# Tuning a minibinder against a molybdenum-pterin binding protein

The target was a molybdenum-pterin binding protein from Oleidesulfovibrio, possibly a single domain of it: METSARNTFSGTVTAVTSSAVQSEVVITTASGNQIVTTITNNSRDRLGIAVGKKATALVKAPFVMLEKAAEPSPTSARNAFAGTVTGTIADEVVTEVNGTLQDGTPVCAVITTASAKKLGVEKGAKFIFFFKAPSPILVMD

The starting design was an 82-residue minibinder: SEEEKYIKELIKLYDKILKDPKNFDKYYKKAKKTAKKLKKAIKEGKNLSKYLIILLMFEDVDDEDDFLSSLFNMKELYDKYN

This is the structural model for those sequences.
């Protein structure tokens, strides 16, 4: 399970809701975190997605966003997790932000250095790490 | 700019994929070609730092879902700043 995606959320499919062309899939991790993802119906069928199946959601670091807040905003983002910055790697253009969610899950985001400065991103700072449902890709065990 | 032209074209194609899915293969094939042009334009242009995050979104795209996720995230980033 080696990929270029920096964020990995493994669990069990607990819900599938389908429309004409896309399916919303919910994966529940061992710690109880829920990852909501949207895939095409073709991918649902090709991967054999069904409730009870084990699956892994992969999220690329540039797809992860940061919000400076104590709690997730009640907005359109379906995947929002409180975490703490554990370190950064930056140049003048981009900043890689590494963090740990409350359940110990590592998380990685890549944002502009201007945004990192504006948000006050630094080791020990608390942020909401979030991504929208179309962002993850699914792989089956 | 050339980069912005391709970004706008990709956003239109993504919207067509969602609105007219029976022509998915047509729009998808055209979007793949346009994304290649965008990546080249970013790498060779004067505005690499402005578009670097978008370039990273399209690196190592392996399949259809991966590409659609990249299109979605590029549109979200573009809409946020324009």
């Amino acid at each position: 399970m080696e990929t270029s995606a920096r964020n990995t959320f493994s669990g069990t499919v607990t819900a599938v809701t389908s429309s004409a062309v896309q399916s919303e899939v919910v994966i529940t991790t061992a710690s109880g975190n829920q990852i909501v993802t949207t895939i095409t119906n073709n991918s649902r069928d090709r991967l054999g997605i069904a409730v009870g199946k084990k699956a892994t959601a992969l999220v690329k670091a540039p797809f992860v966003m940061l919000e400076k807040a104590a709690e997730p905003s009640p907005t359109s983002a379906r995947n929002a997790f409180a975490g703490t910055v554990t370190g950064t790697i930056a140049d003048e253009v981009v900043t890689e932000v590494n963090g740990t969610l409350q359940d110990g899950t590592p998380v990685c985001a890549v944002i502009t250095t201007a945004s990192a400065k504006k948000l006050g991103v630094e080791k020990g700072a608390k942020f909401i790490f979030f991504f929208k449902a179309p962002s993850p890709i699914l792989v089956m065990d | 700019s050339e980069e912005e032209k391709y970004i706008k074209e990709l956003i239109k194609l993504y919207d067509k994929i969602l609105k007219d899915p029976k022509n998915f293969d047509k729009y998808y094939k055209k979007a793949k070609k346009t994304a290649k042009k965008l990546k080249k334009a970013i790498k060779e242009g004067k505005n690499l730092s402005k578009y670097l995050i978008i370039l990273l979104m399209f690196e190592d795209v392996d399949d259809e879902d991966d590409f659609l996720s990249s299109l979605f995230n590029m549109k979200e980033l573009y809409d946020k700043y324009n």

The binder's third helix lay against a greasy target patch made of Val93, Val94, Val110 and Ile111. Its fourth helix ran past the target's Phe63 and a loop carrying Lys132, Pro134 and Ser135, while the linker between the helices met target Ser4 and Lys60.

Each round made mutations in the best binder so far, called the baseline. All structures and effects on binding here are computed estimates, untested by experiment.

## Round 1: F72V and N73L

In the binder's fourth helix, Phe72 rested on target Lys132 and Pro134, while Asn73 touched target Phe63 and hydrogen-bonded to Ser135. The variant was predicted to associate less readily than the baseline. It had no reliable bound pose, perhaps because valine covers less surface and leucine's side chain cannot hydrogen-bond.

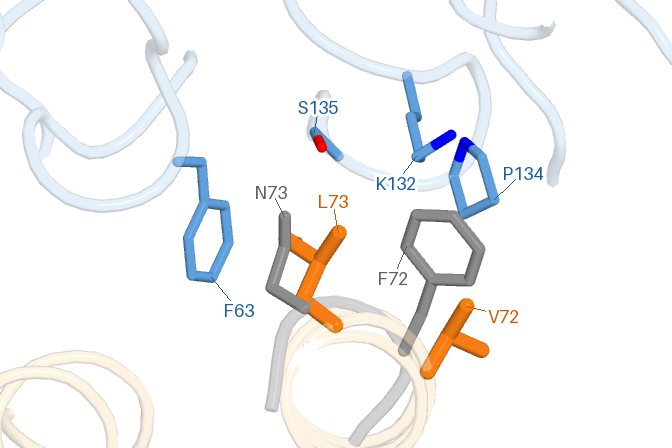
F72V and N73L near target Phe63, Lys132, Pro134 and Ser135, with old side chains gray, new ones orange and target residues blue. Here and below, any dashes link polar atoms that lie close in one sampled model; the description keeps to bonds found in a majority of the models.

## Round 2: F72S and N73L

This time serine replaced the ring lying on target Lys132 and Pro134, and leucine again replaced the partner of target Ser135. With these mutations, predicted affinity fell. The pose was again uncertain, and since both rounds shared N73L, neither position could be blamed alone.

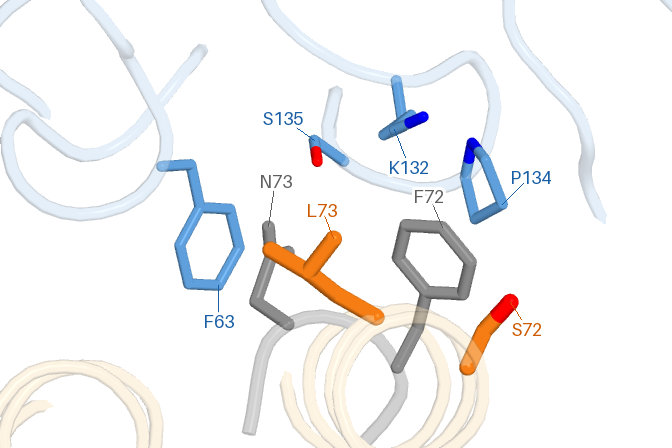
F72S and N73L near target Phe63, Lys132, Pro134 and Ser135.

## Round 3: I53L and S69A

Ile53, in the third helix, touched target Val94, Val110 and Ile111. Ser69, in the fourth, hydrogen-bonded to the backbone of target Pro134 and Ser135. The mutated complex was predicted to form more readily and became the baseline.

Leu53 reached target Pro62 while keeping Val110, and Ala69 nestled against target Phe63 and Ser135. Close nonpolar fit may have outweighed the lost hydrogen bonding, and both new residues also suit helices well.

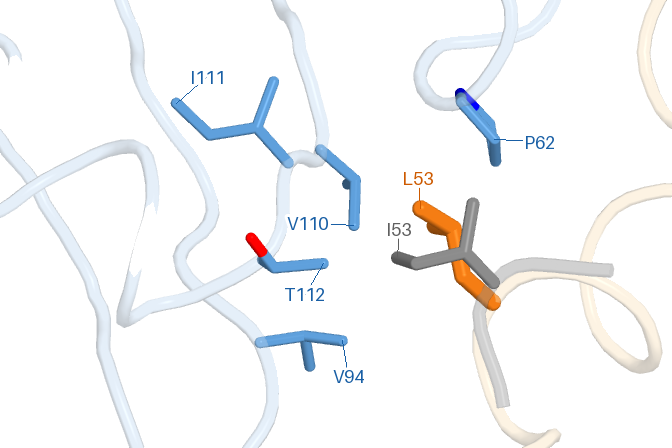
I53L among target Pro62, Val94, Val110, Ile111 and Thr112.

## Round 4: L18M, L52K, L68R and S70A

Leu52, in the third helix, lay on target Val93 and Val94. The others only brushed the target: Leu18 at Gln22, Leu68 at Thr40, and Ser70 at Lys60 and Phe63. This variant was predicted to associate far more readily, and all four mutations were kept.

Lys52 still covered both valines, as lysine's long hydrocarbon stem allows, and Arg68 hydrogen-bonded to the backbone of target Pro134. Met18 and Ala70 made little or no contact. Elsewhere, binder Leu56 met target Val94, while binder Asp66 lost its salt bridge to target Lys60. The arginine's bond plausibly helped, but no mutation was tested alone.

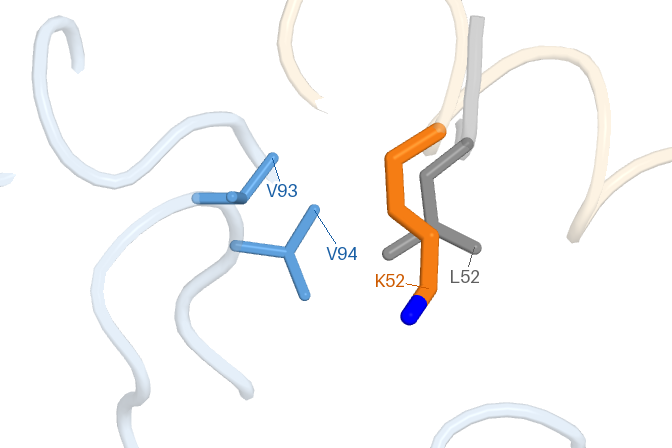
L52K beside target Val93 and Val94.

## Round 5: L56Y and D60T

Leu56, in the third helix, leaned on target Val94, and the linker's Asp60 grazed target Ser4, Arg6 and Lys60. With both replaced, predicted affinity dropped sharply. Tyr56 contacted target Pro62 and Val110 instead, Thr60 hydrogen-bonded to target Ser4, and binder Lys52 paired with target Asp91. These gains don't explain the drop, though leaving Val94 or removing a negative charge near two basic residues may have mattered.

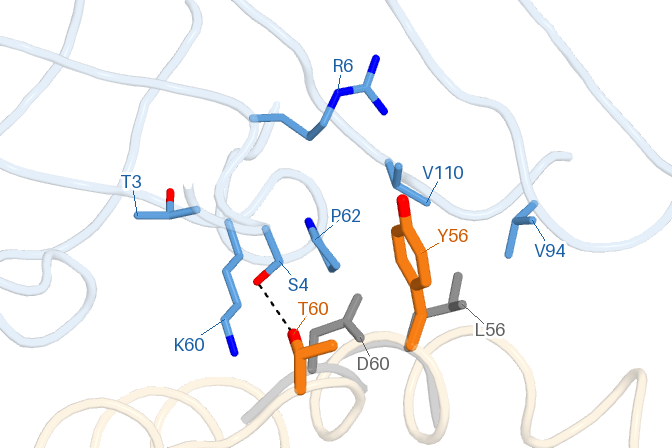
L56Y and D60T with target Ser4, Arg6, Lys60, Pro62, Val94 and Val110.

## Round 6: K52E and A70S

Lys52 covered target Val93 and Val94, while Ala70 only skimmed target Phe63. After these mutations, the complex was expected to form far less readily. Glu52 kept the valine contacts but brought a negative charge close to target Asp91, making repulsion the likely problem. Ser70 stayed marginal, and the return of binder Asp66's salt bridge to target Lys60 did not compensate.

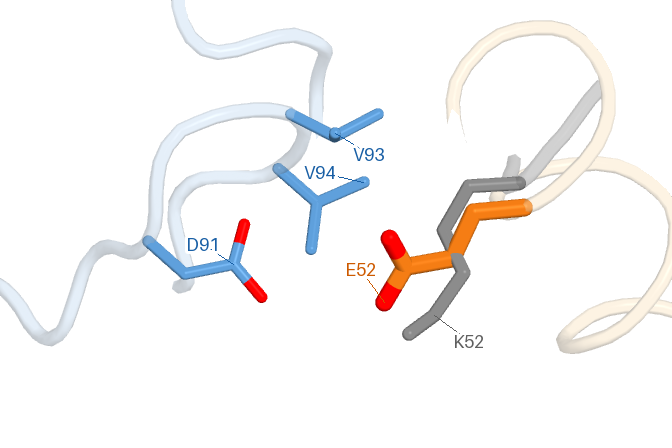
K52E near target Asp91, Val93 and Val94.

## Round 7: R68H and F72V

Both old residues engaged target Pro134, Arg68 by a backbone hydrogen bond and Phe72 by lying across it and Lys132. The variant was predicted to associate much less readily than the baseline. His68 hardly reached the target, and Val72 kept the same neighbors with a smaller side chain. Both changes probably loosened the hold on this loop.

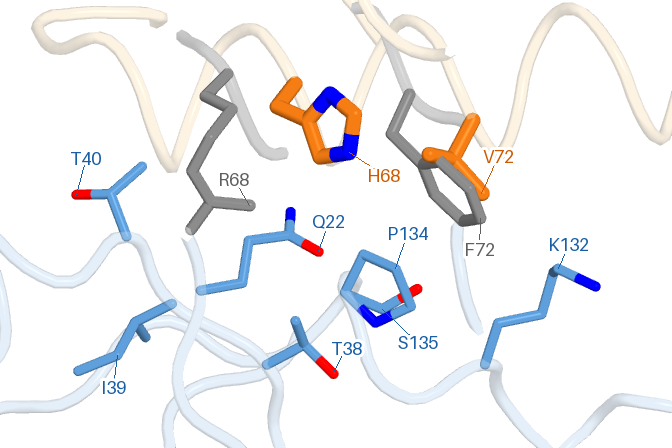
R68H and F72V with target Gln22, Thr40, Lys132 and Pro134.

## Round 8: L53I and F72H

Leu53 sat against target Pro62 and Val110, and Phe72 against target Lys132 and Pro134. Putting in isoleucine and histidine lowered predicted affinity steeply. Ile53 spread over target Val94, Val110, Ile111 and Thr112 but missed Pro62, and binder Leu56 lost target Val94. His72 kept only target Pro134. Touching more residues was apparently no substitute for leucine's fit, though the more polar ring could also be responsible.

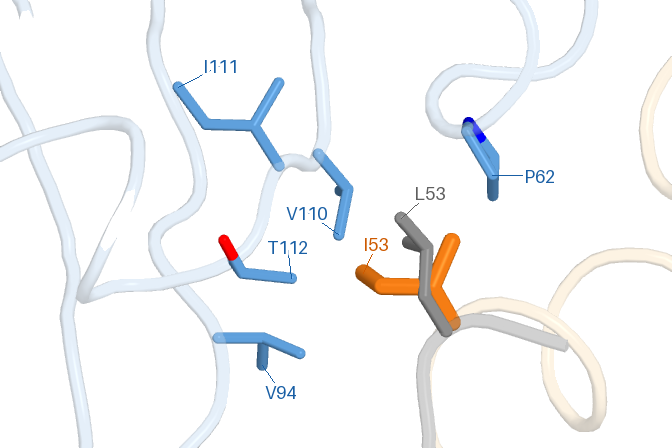
L53I among target Pro62, Val94, Val110, Ile111 and Thr112.

## Round 9: L53A and L56F

These two leucines shared the target's greasy patch, Leu53 at Pro62 and Val110 and Leu56 at Val94. With both mutated, the complex was predicted to form far less readily. No dependable pose emerged. Alanine may have left a gap that a rigid ring one turn away could not fill.

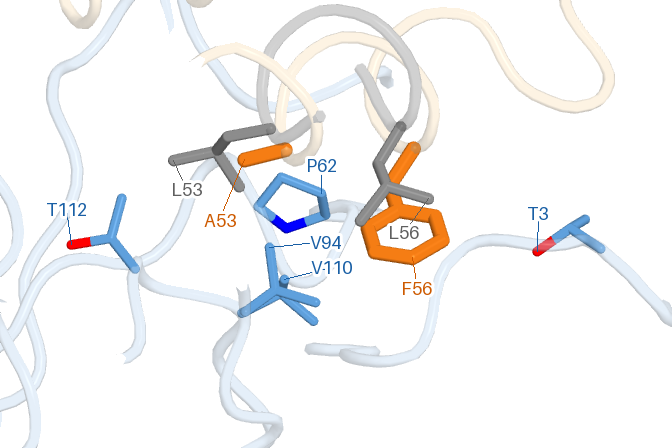
L53A and L56F near target Pro62, Val94, Val110 and Thr112.

## Round 10: L56I, D60E, A69Y and N73S

Leu56 touched target Val94, and Asp60 lay loosely by target Ser4, Arg6 and Lys60. Ala69 and Asn73 both met target Phe63 and Ser135. The variant was predicted to associate far less readily, and its position on the target was unresolved. Tyrosine crowding alanine's small space is one plausible cause among four changes.

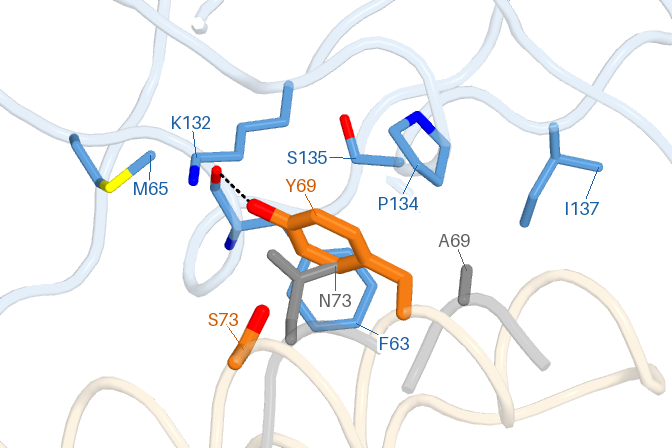
A69Y and N73S near target Phe63, Pro134 and Ser135.

## Round 11: D66N and L77R

In the fourth helix, Asp66 now only grazed target Lys60 and Ile137, and Leu77 had no lasting contact. With these mutations, predicted affinity rose, and the variant became the baseline.

Asn66 settled against target Ile137, while Arg77 hydrogen-bonded to the backbone of target Pro62 and lay along target Met65. Arginine's reach probably put an idle position to work, although a neutral residue beside the isoleucine may also have helped.

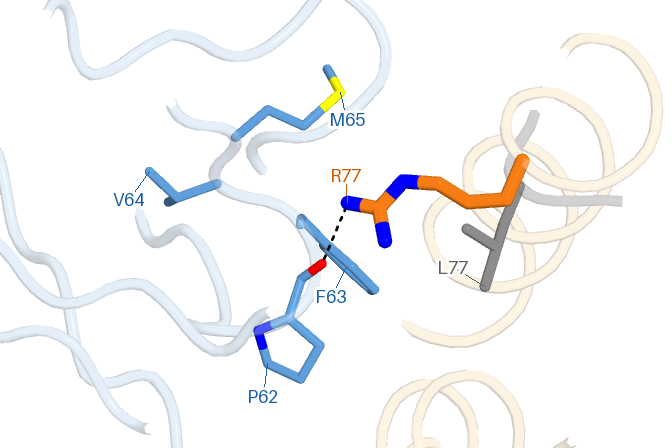
L77R with target Pro62, Phe63, Val64 and Met65.

## Round 12: P21K, K52R, M57R and E59Y

Binder Pro21 touched target Val21, Lys52 covered target Val93 and Val94, Met57 rested on target Phe63, and Glu59 made a backbone hydrogen bond with target Lys60. The mutated complex was expected to form much less readily and could not be placed with confidence. A charge pressed against Phe63 may have been costly, but the four effects can't be separated.

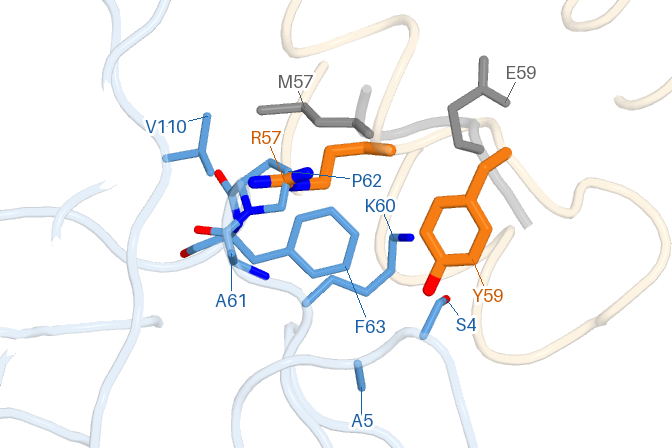
M57R and E59Y, laid onto the baseline's pose, near target Ser4, Lys60, Pro62 and Phe63.

## Round 13: K52G and A69S

Lys52 lay across target Val93 and Val94, and Ala69 against target Phe63 and Ser135. The variant was predicted to associate far less readily than the baseline. Gly52 kept only a faint touch on target Val93. Ser69 hydrogen-bonded to the backbone of target Ser135, but binder Arg68 lost its bond to target Pro134. Glycine probably cost both packing and helix stability.

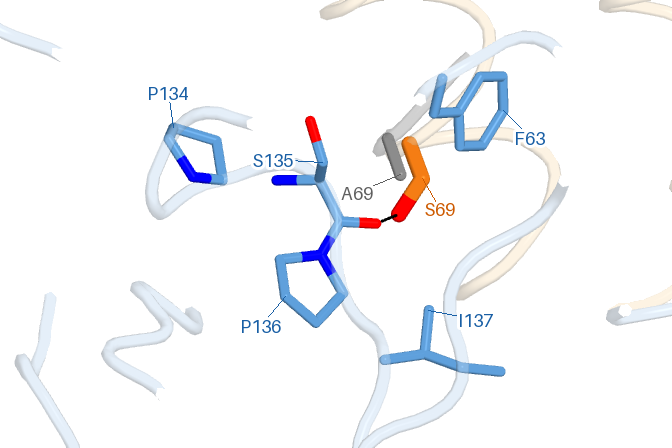
A69S with target Phe63, Pro134 and Ser135.

## Round 14: E3P and E76Y

Glu3, in the first helix, lay away from the interface, while Glu76, in the fourth, formed a salt bridge with target Lys132. With proline and tyrosine in place, predicted affinity held about level, so the baseline stayed. Pro3 made no regular contact, and Tyr76 lay against target Met65 and Lys132. Ring packing seemed an even trade for the salt bridge.

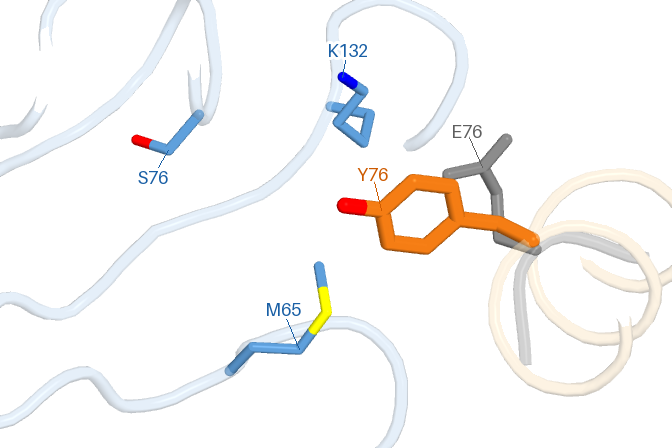
E76Y near target Met65 and Lys132.

## Round 15: L53N, L56F, N66M and A69V

Leu53 and Leu56 sat on the target's Pro62, Val110 and Val94, Asn66 on its Ile137, and Ala69 on its Phe63 and Ser135. After these mutations, the complex was predicted to form far less readily. With no trustworthy pose, likely suspects included polar asparagine on a greasy surface and branched valine in alanine's space.

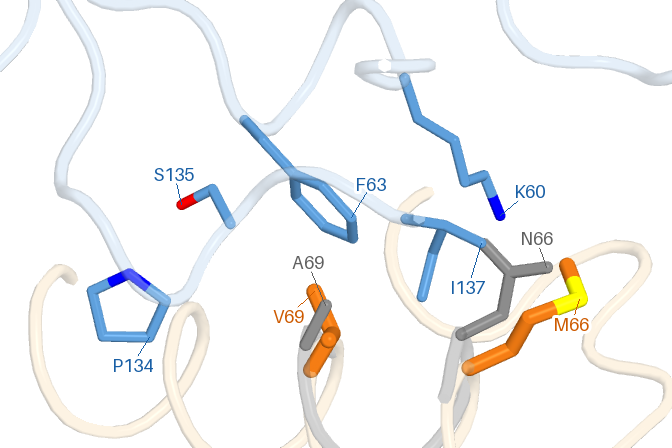
N66M and A69V near target Lys60, Phe63, Ser135 and Ile137.

## Round 16: S49G and E76Y

Ser49, in the third helix, touched target Val93, and Glu76 paired with target Lys132. This variant was predicted to associate about as readily as the baseline and was not kept. Gly49 nearly lost contact, while Tyr76 again met target Met65 and Lys132. Together with round 14, this suggested that Ser49 contributed little.

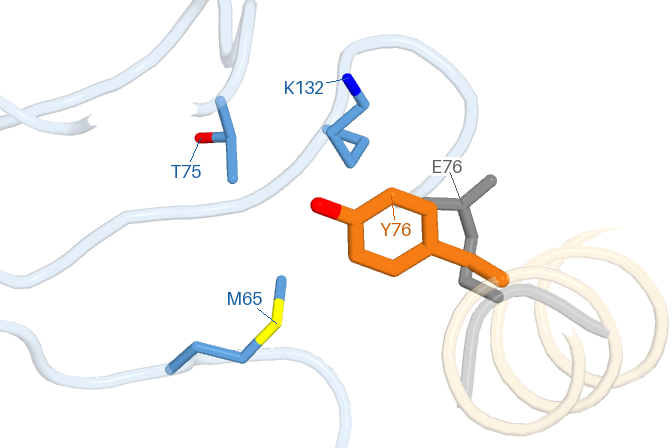
E76Y with target Met65, Thr75 and Lys132.

## Round 17: K50L and N66E

Lys50, in the third helix, had no consistent partner, and Asn66 rested on target Ile137. These mutations left predicted affinity about the same, and the baseline stood. Leu50 remained off the interface and Glu66 kept Ile137, suggesting that position 66 need not be neutral. Other shifts may have cancelled out, with binder Lys52 gaining a salt bridge to target Asp91 and binder Leu56 losing target Val94.

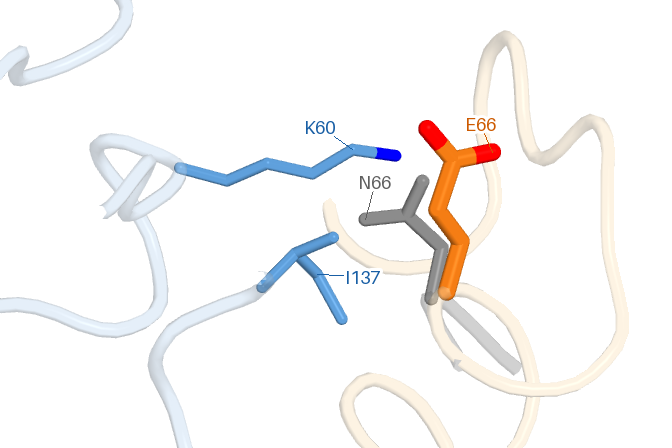
N66E near target Lys60 and Ile137.

## Round 18: S49V and N73E

Ser49 touched target Val93, while Asn73 met target Phe63 and hydrogen-bonded to Ser135. The mutated complex was predicted to form less readily. Val49 and Glu73 kept all those contacts, so the interface offers no clear explanation, though a partly buried charge at 73 could be costly.

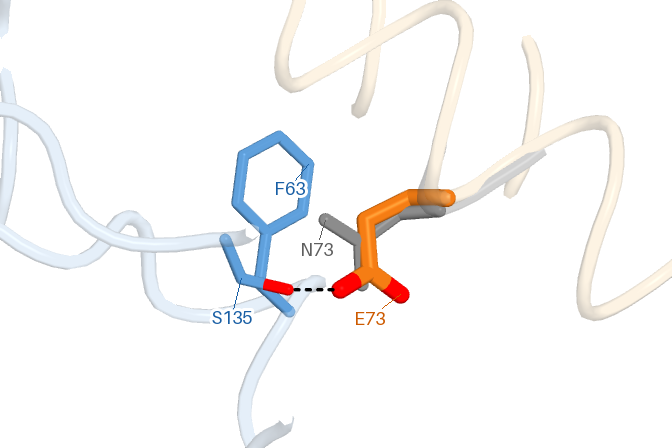
N73E beside target Phe63 and Ser135.

## The final design

The best design came from round 11: SEEEKYIKELIKLYDKIMKDPKNFDKYYKKAKKTAKKLKKAIKEGKNLSKYKLILLMFEDVDDEDNFRAALFNMKERYDKYN

It carried L18M, L52K, I53L, D66N, L68R, S69A, S70A and L77R. It was predicted to bind far better than the starting design, with a confidently modeled interface.

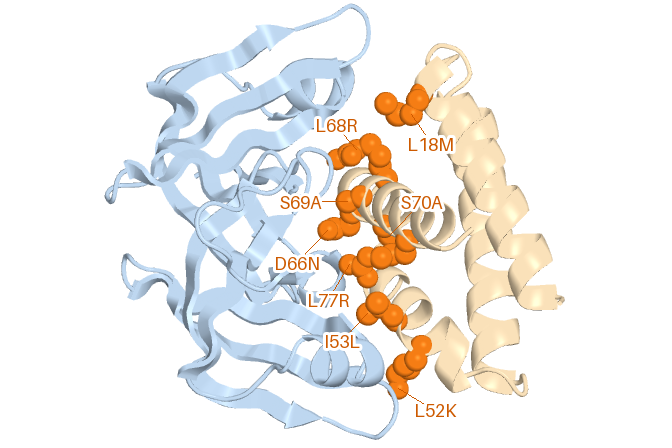
The final complex, with the target pale blue, the binder pale orange and side chains that differ from the start shown as orange spheres.

## What this target wants

Mutations always came in groups, so these preferences are inferences. On the binder's third helix, the predictions favored leucine at 53 and 56 against target Pro62, Val110 and Val94, with Met57 retained beside target Phe63. At 52 they favored lysine, whose stem covers target Val93 and Val94 and whose charge suits nearby Asp91.

On the fourth helix, they favored a small alanine at 69, phenylalanine at 72 over target Lys132 and Pro134, and asparagine at 73 for target Ser135. Arginines at 68 and 77 reached the target backbone at Pro134 and Pro62. Binder positions 3, 50, 66 and 76 tolerated some variation.

The predictions argued against glutamate or glycine at 52, small or polar residues at 53, aromatic rings at 56, bulk at 69 and shrinking the ring at 72. Extra hydrogen bonds and salt bridges were not enough when these close fits were disturbed.